Mutating a minibinder against a MerR family transcriptional regulator

The surface covered by the binder was mostly helical, with a stretch rich in arginine and lysine lying alongside leucine, alanine and tyrosine side chains. It belonged to a MerR family transcriptional regulator from Betaproteobacteria, and the binder was a helical protein of 63 residues. Every structure and binding effect described here was predicted by computation rather than measured.

Target sequence: MSEERLFTISDLARDFDITLRTIRFYEEQGLIEPQREGRQRLFTHRDRARLKLILRGKRIGLALSEIREILDLYELARDEASQSLKLLQLLSERKKQLEEQRNDIDAVLSEIVVLEGHCRQVIDTMTGKDATA

Starting binder sequence: SLPPSVLRAAQVLGLLTDDPEVYERALELLEEAAARGEPLDFDVIARIDQQAEQDVARRRAAQ

Computed backbone of the complex, before any changes:
């Protein structure tokens, strides 16, 4: 028989390679609600899972309000299709934004390659001139 | 077809990890919990996720 494991803020910061300040920020935003024993914050498996969802949403680039919606949907919802539709809408919108960003990045990289080529050509010309002189 | 509660739980487990081995193990644990008639609330799902992480970590350490 094992008791439910409780995590300290340091445990979570280490597990996810994030700062204590980041975890406190999510607490301040009401996204995580640890237990208090005196001055210590104690997090359950449920709190740890919430943090994982928050970090996943942040990595994808969802707004805090969208992350809150997801957390509320999956803690309160049992099996409603409308909630899955909401998540699909959020993910589809973010995917489109990321595809646009990828296209922009590709365009800038192409410009850099051209500029690098011009720089190399000038250097080769200067080096070739020095060698022949 | 799967009961709606199992489908929801599988969806949440997929959001909790991007490691395919952890997800596969989590689905096994979910199936066992469902077979026992456990209510598949977020607390149970969170425990399944943590157990799957531990199981995969042990498996990898033994290789």
């Amino acid at each position: 028989m094992s008791e439910e494991r409780l995590f300290t803020i340091s445990d979570l910061a280490r597990d996810f390679d994030i700062t204590l300040r980041t975890i406190r920020f999510y607490e301040e935003q009401g996204l995580i609600e640890p237990q208090r024993e005196g001055r210590q914050r104690l997090f359950t498996h449920r709190d740890r899972a919430r943090l994982k969802l928050i970090l996943r949403g942040k990595r994808i680039g969802l707004a805090l309000s969208e992350i809150r919606e997801i957390l509320d949907l999956y803690e309160l919802a049992r099996d409603e299709a409308s909630q899955s539709l909401k998540l699909l809408q959020l993910l589809s919108e973010r995917k489109k934004q990321l595809e646009e960003q990828r296209n922009d990045i590709d365009a800038v990289l192409s410009e850099i390659v051209v500029l690098e080529g011009h720089c190399r050509q000038v250097i080769d010309t200067m080096t070739g001139k020095d060698a022949t002189a | 077809s799967l009961p709606p509660s199992v489908l929801r739980a599988a969806q949440v487990l997929g959001l909790l990890t991007d490691d395919p081995e952890v997800y596969e193990r989590a689905l096994e644990l979910l199936e066992e919990a469902a077979a026992r008639g456990e209510p598949l609330d977020f607390d149970v799902i969170a425990r399944i996720d943590q157990q799957a992480e531990q199981d995969v970590a042990r498996r990898r350490a033994a290789q």

At the start, binder helix 1 lay against target Leu53, Arg56, Tyr74 and Leu87, while helix 3 ran along the target from His45 to Leu53. Each new design was made from, and compared with, the best one so far, called the working design.

L16Y, compared with the starting design, was predicted to reduce affinity. Leu16, in binder helix 1, had rested against target Ala49 and Leu53, with its backbone hydrogen-bonded to Lys52. The tyrosine variant could not be placed reliably on the target, perhaps because the larger, polar-tipped ring did not fit this nonpolar site. Leucine was kept.

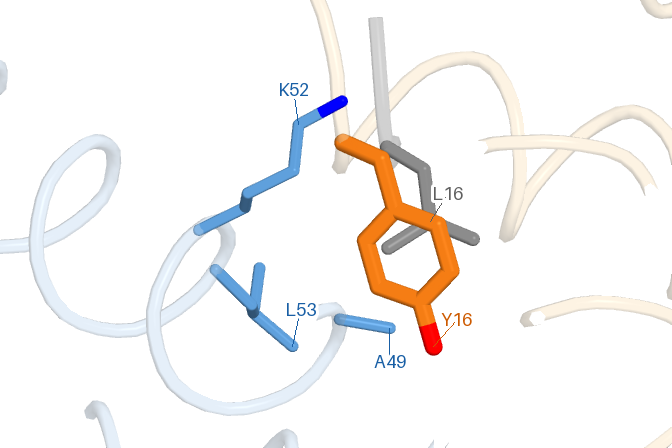
L16Y beside target Ala49, Lys52 and Leu53, with the old side chain in gray, the new one in orange and target residues in blue. Throughout, dashed lines are the polar contacts of just the one model drawn; the description keeps to bonds found in a majority of the models.

When R47F was applied in helix 3, modelled binding persisted about unchanged. Binder Arg47 had formed a salt bridge with target Glu4 and leaned on His45. Phenylalanine kept only the His45 contact, while binder Gln50 gained one with target Phe7. The salt bridge appeared dispensable, but the mutation offered no advantage and was dropped.

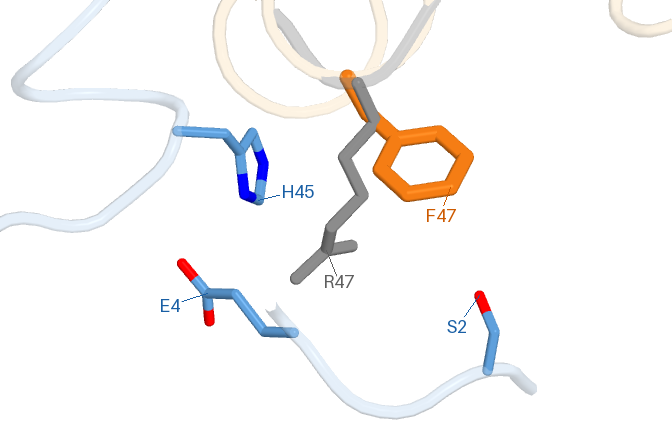
R47F with target Ser2, Glu4 and His45.

The predicted grip of the R8S variant on the target tightened. Arg8, in binder helix 1, had hydrogen-bonded to the backbone of target Tyr74 and Ala77. Serine instead lay against target Glu80 and hydrogen-bonded to Gln83, while binder Phe42 lost contact with target Glu75. The new partners may have suited this end of the helix better, and R8S entered the working design.

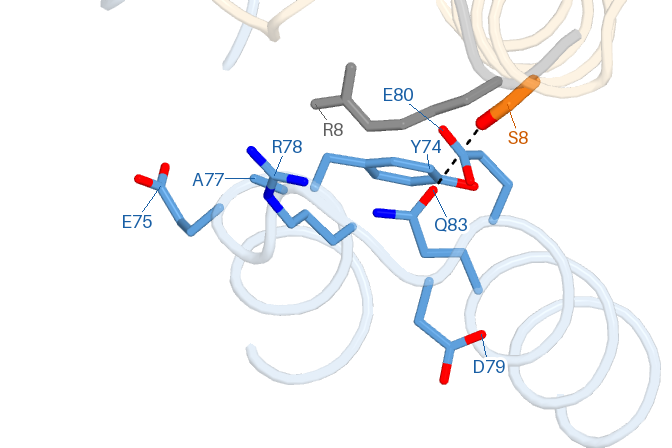
R8S near target Tyr74, Ala77, Glu80 and Gln83.

Once E53Q was in the sequence, computed affinity was far lower. Glu53, in binder helix 3, had formed salt bridges with target Arg48 and Lys52, and with glutamine no dependable complex emerged. Glutamine has nearly the shape of glutamate but no charge, which suggested that the negative charge was what this basic patch required. Glutamate stayed.

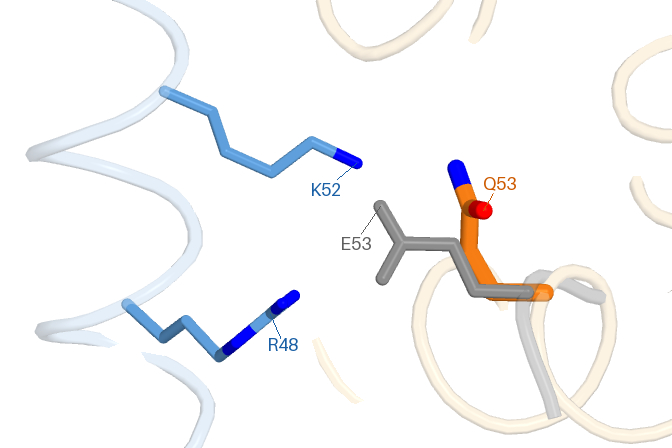
E53Q with target Arg48 and Lys52.

In silico, P4I, S5A, Q11N and L15P together lowered affinity sharply. In binder helix 1, Pro4 and Ser5 had only grazed target Glu80, whereas Gln11 had hydrogen-bonded to target Tyr74 and Ser84. Binder Leu15 had nestled among target Leu53, Tyr74 and Leu87, its backbone bonded to Arg56. The variant had no well-defined binding position and was discarded. Proline, which lacks the amide hydrogen used in helical bonding, was a plausible cause, although its effect was not isolated.

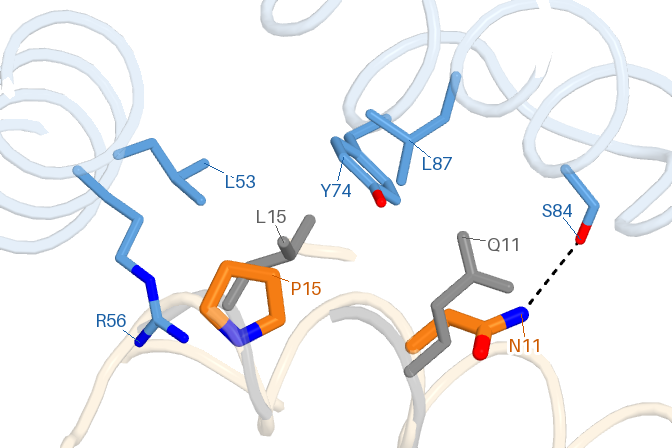
L15P and Q11N with target Leu53, Arg56, Tyr74, Ser84 and Leu87.

When F42Q was introduced into the working design, predicted binding declined steeply. Phe42, in binder helix 3, had sat among target Arg46, Ala49, Arg50 and Leu53. An aromatic ring can cover both nonpolar residues and the hydrocarbon stems of arginines, and the smaller, polar glutamine probably could not. The binder's placement became uncertain, and phenylalanine was retained.

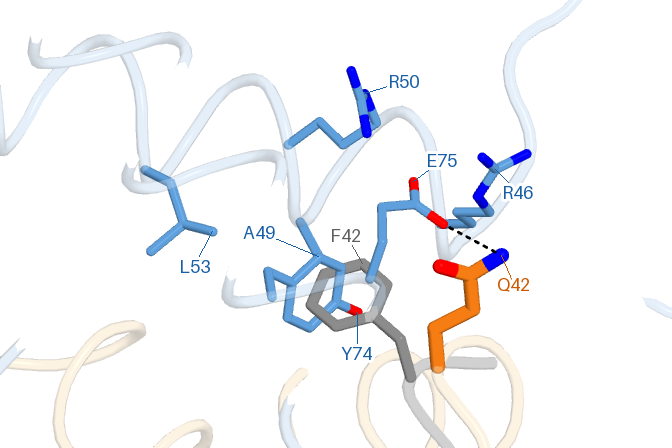
F42Q among target Arg46, Ala49, Arg50 and Leu53.

Q50Y, compared with the working design, was predicted to enhance affinity greatly. Gln50, in binder helix 3, had only skimmed target Phe7 and His45, whereas tyrosine packed against both and against Arg48. Its broad ring probably matched these flat side chains better. Elsewhere, binder Phe42 regained target Glu75, while binder Gln11 and Leu15 lost contact with target Leu87 and Leu53, respectively. Q50Y was carried forward alongside R8S.

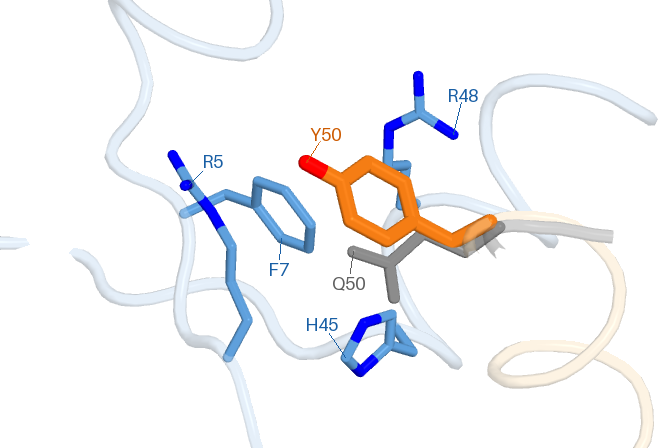
Q50Y with target Arg5, Phe7, His45 and Arg48.

When L15M was applied in helix 1, binding was expected to remain much the same. Methionine preserved the backbone hydrogen bond to target Arg56 but gave up leucine's packing against Tyr74 and Leu87. Binder Gln11 recovered its contact with target Leu87, which may have compensated. The mutation was not adopted.

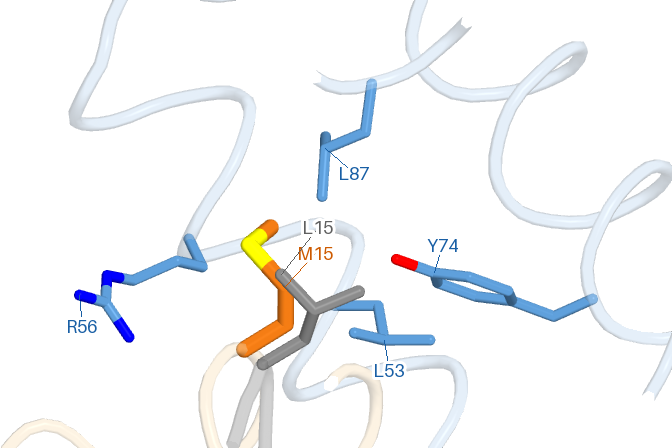
L15M with target Leu53, Arg56, Tyr74 and Leu87.

The modelled grip of a design carrying L7M, S8R, P39K and Y50W neither tightened nor loosened appreciably. Binder positions 7, in helix 1, and 39, in a loop, made no lasting target contact before or after. Binder Arg8 exchanged serine's contacts with target Glu80 and Gln83 for a hydrogen bond to the Tyr74 backbone. Tryptophan kept tyrosine's partners, and binder Arg47 lost its bridge to target Glu4. The mutations could have been individually neutral or have offset one another, and the set was left behind.

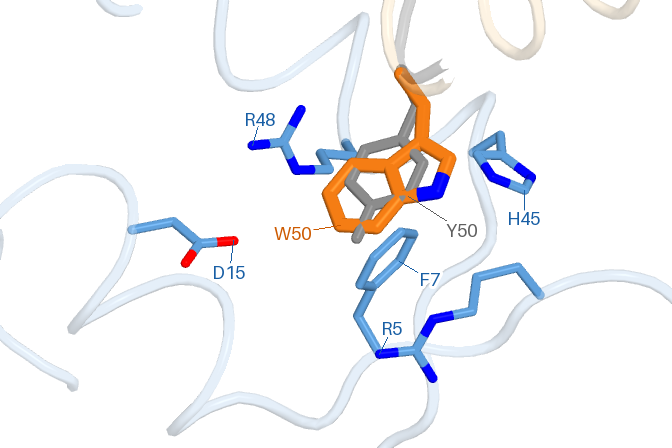
Y50W with target Phe7, His45 and Arg48.

Once D43R was in helix 3, predicted affinity was lower. Binder Asp43 had formed a salt bridge with target Arg46. Arginine still touched that residue but brought a positive charge next to it, and binder Arg47 lost its bridge to target Glu4. Repulsion between like charges was the likeliest explanation, and aspartate remained.

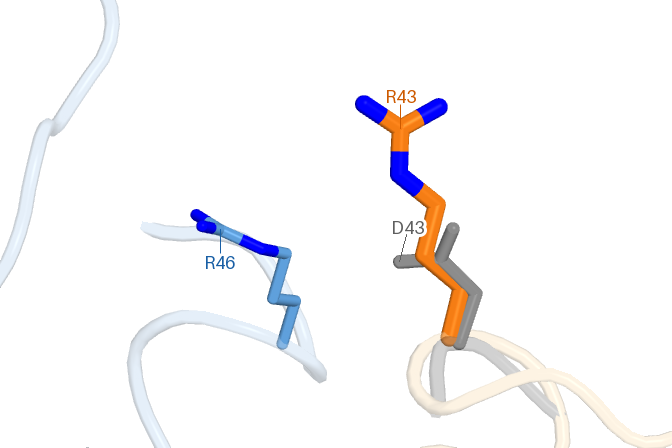
D43R beside target Arg46.

In silico, the combination of P4A, L16V, D49E and E53R lowered affinity by a wide margin. Binder Pro4 had been peripheral, but Leu16 had pressed against target Ala49, Lys52 and Leu53. Binder Asp49 had paired with target Lys52, and binder Glu53 with target Arg48 and Lys52. No reliable complex was obtained, and the design was rejected. Harm from reversing the charge at position 53 would agree with E53Q, though the shorter valine or longer glutamate could also have contributed.

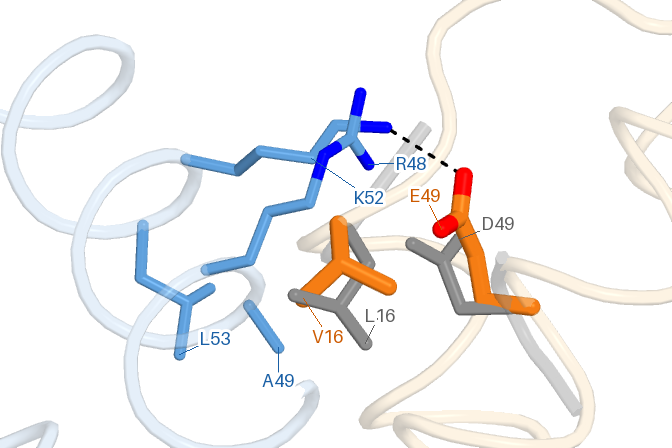
L16V and D49E with target Arg48, Ala49, Lys52 and Leu53.

When V12I was introduced into helix 1, computed binding held steady. Isoleucine lay against target Tyr74 as valine had, while binder Ser8 stopped packing against target Glu80. The extra carbon apparently found little more to cover, so valine was kept.

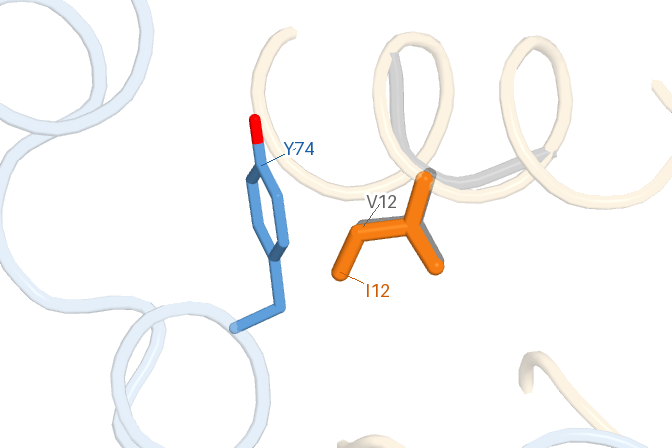
V12I beside target Tyr74.

D43E, compared with the working design, was predicted to preserve affinity. Glutamate still touched target Arg46 but no longer formed the salt bridge, and it approached the similarly charged target Glu4. Read alongside D43R, this suggested that avoiding a positive charge here mattered more than keeping the bridge. The working design was unchanged.

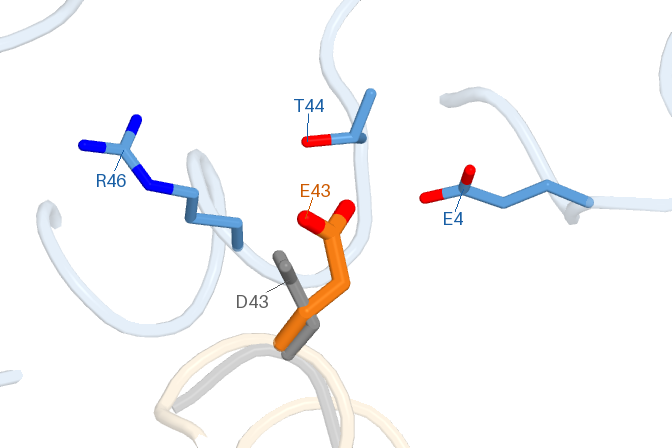
D43E with target Glu4, Thr44 and Arg46.

When S5D, S8R, Q11E and L15M were applied together in helix 1, modelled binding strengthened. Binder Asp5 lost the backbone hydrogen bond that serine had made to target Glu80. The restored Arg8 kept serine's target partners, Glu80 and Gln83, and also bonded to the backbone of target Tyr74. Binder Gln11 had hydrogen-bonded to target Ser84; glutamate bonded to both Gln83 and Ser84 and packed against Leu87, despite the like charge of nearby Glu80. Binder Met15 held on to target Arg56 and Tyr74 but not Leu87, and binder Phe42 gained contact with Tyr74.

All four mutations were carried forward. The richer network around target Gln83 may have explained the gain, but no single mutation could be credited. Arginine had earlier fared worse than serine at position 8, so its value seemed to depend on its neighbors.

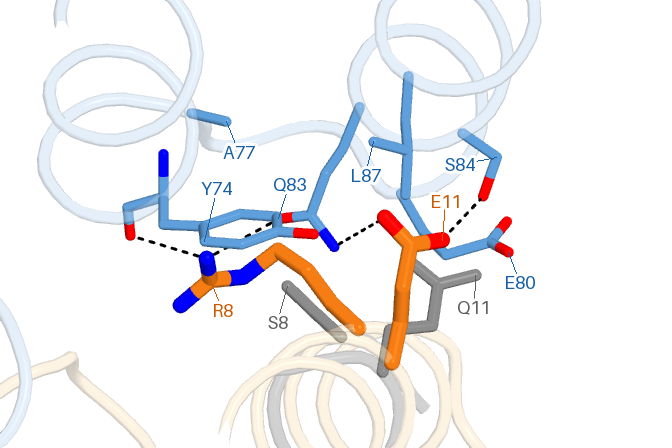
S8R and Q11E with target Tyr74, Glu80, Gln83, Ser84 and Leu87.

The predicted grip of the G14T variant was neither noticeably tighter nor looser. Binder Gly14, in helix 1, had hydrogen-bonded to target Arg56 through its backbone, and threonine did the same. The added side chain found no partner, which probably explained the indifference. Glycine stayed.

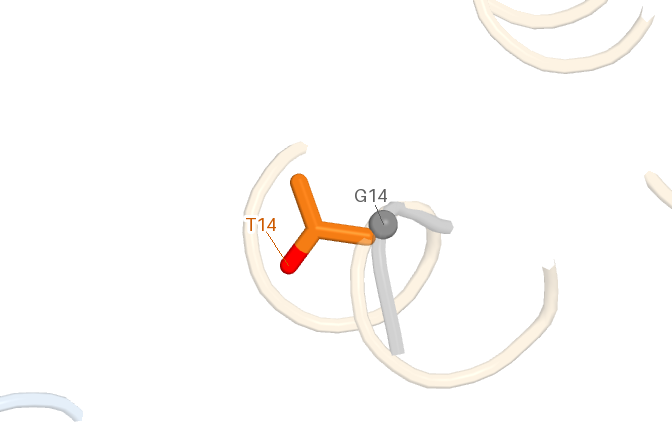
G14T, with no target residue near enough to be drawn.

Once Y50W alone was in the sequence, computed affinity was essentially unchanged. Tryptophan covered target Phe7, His45 and Arg48, just as tyrosine had. Either aromatic side chain seemed to satisfy this patch, with no reward for greater size, and tyrosine was retained.

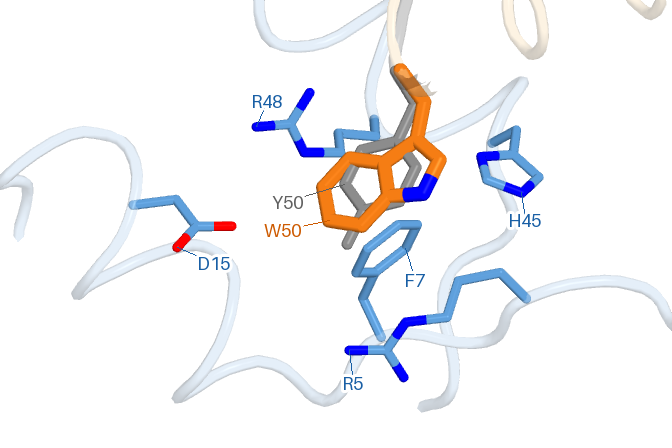
Y50W with target Arg5, Phe7, Asp15, His45 and Arg48.

In silico, P4K, A46P, Y50M and E53Q together lowered affinity severely. Binder Pro4 had merely brushed target Glu80, but the other mutations all fell on the contact face of helix 3. Proline replaced an alanine lying against target His45, methionine removed the ring beside Phe7, His45 and Arg48, and glutamine removed the charge facing Arg48 and Lys52. The design found no trustworthy position on the target and was discarded. E53Q had been very damaging alone, so the cost of the others could not be judged.

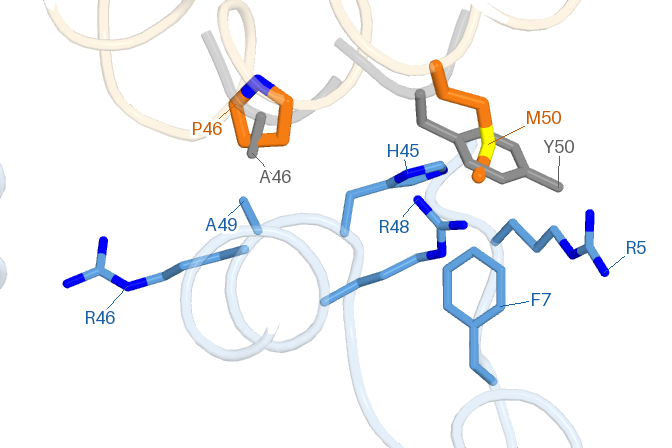
Y50M and A46P with target Phe7, His45, Arg46, Arg48 and Ala49.

The best design overall carried S5D, Q11E, L15M and Q50Y, with position 8 returned to its original arginine. It was predicted to bind far better than the starting design, and its interface was modelled with confidence.

Final binder sequence: SLPPDVLRAAEVLGMLTDDPEVYERALELLEEAAARGEPLDFDVIARIDYQAEQDVARRRAAQ

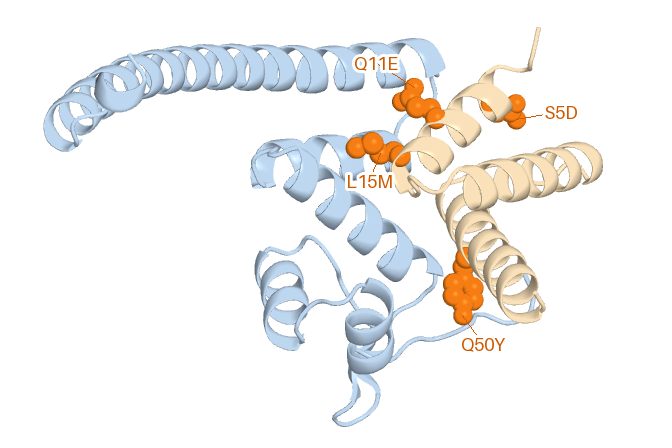
The whole final complex, with the target in pale blue, the binder in pale orange and side chains that differ from the start as orange spheres.

On binder helix 3, the predictions favored phenylalanine at position 42 against target Ala49 and Leu53, tyrosine or tryptophan at 50 against Phe7, His45 and Arg48, and glutamate at 53 facing Arg48 and Lys52. Binder Asp18 and Asp49 also paired with target Arg59 and Lys52, respectively, although neither was tested alone. On helix 1, they favored leucine at 16, accepted valine or isoleucine at 12 and leucine or methionine at 15, and preferred a combination in which binder Arg8 and Glu11 engaged the target around Gln83 and Ser84. They argued against losing the negative charge at 53, placing a positive one at 43, exchanging the ring at 42 for a polar amide, or enlarging position 16 to tyrosine. New prolines in the contact helices also looked unwise, though they appeared only alongside other mutations.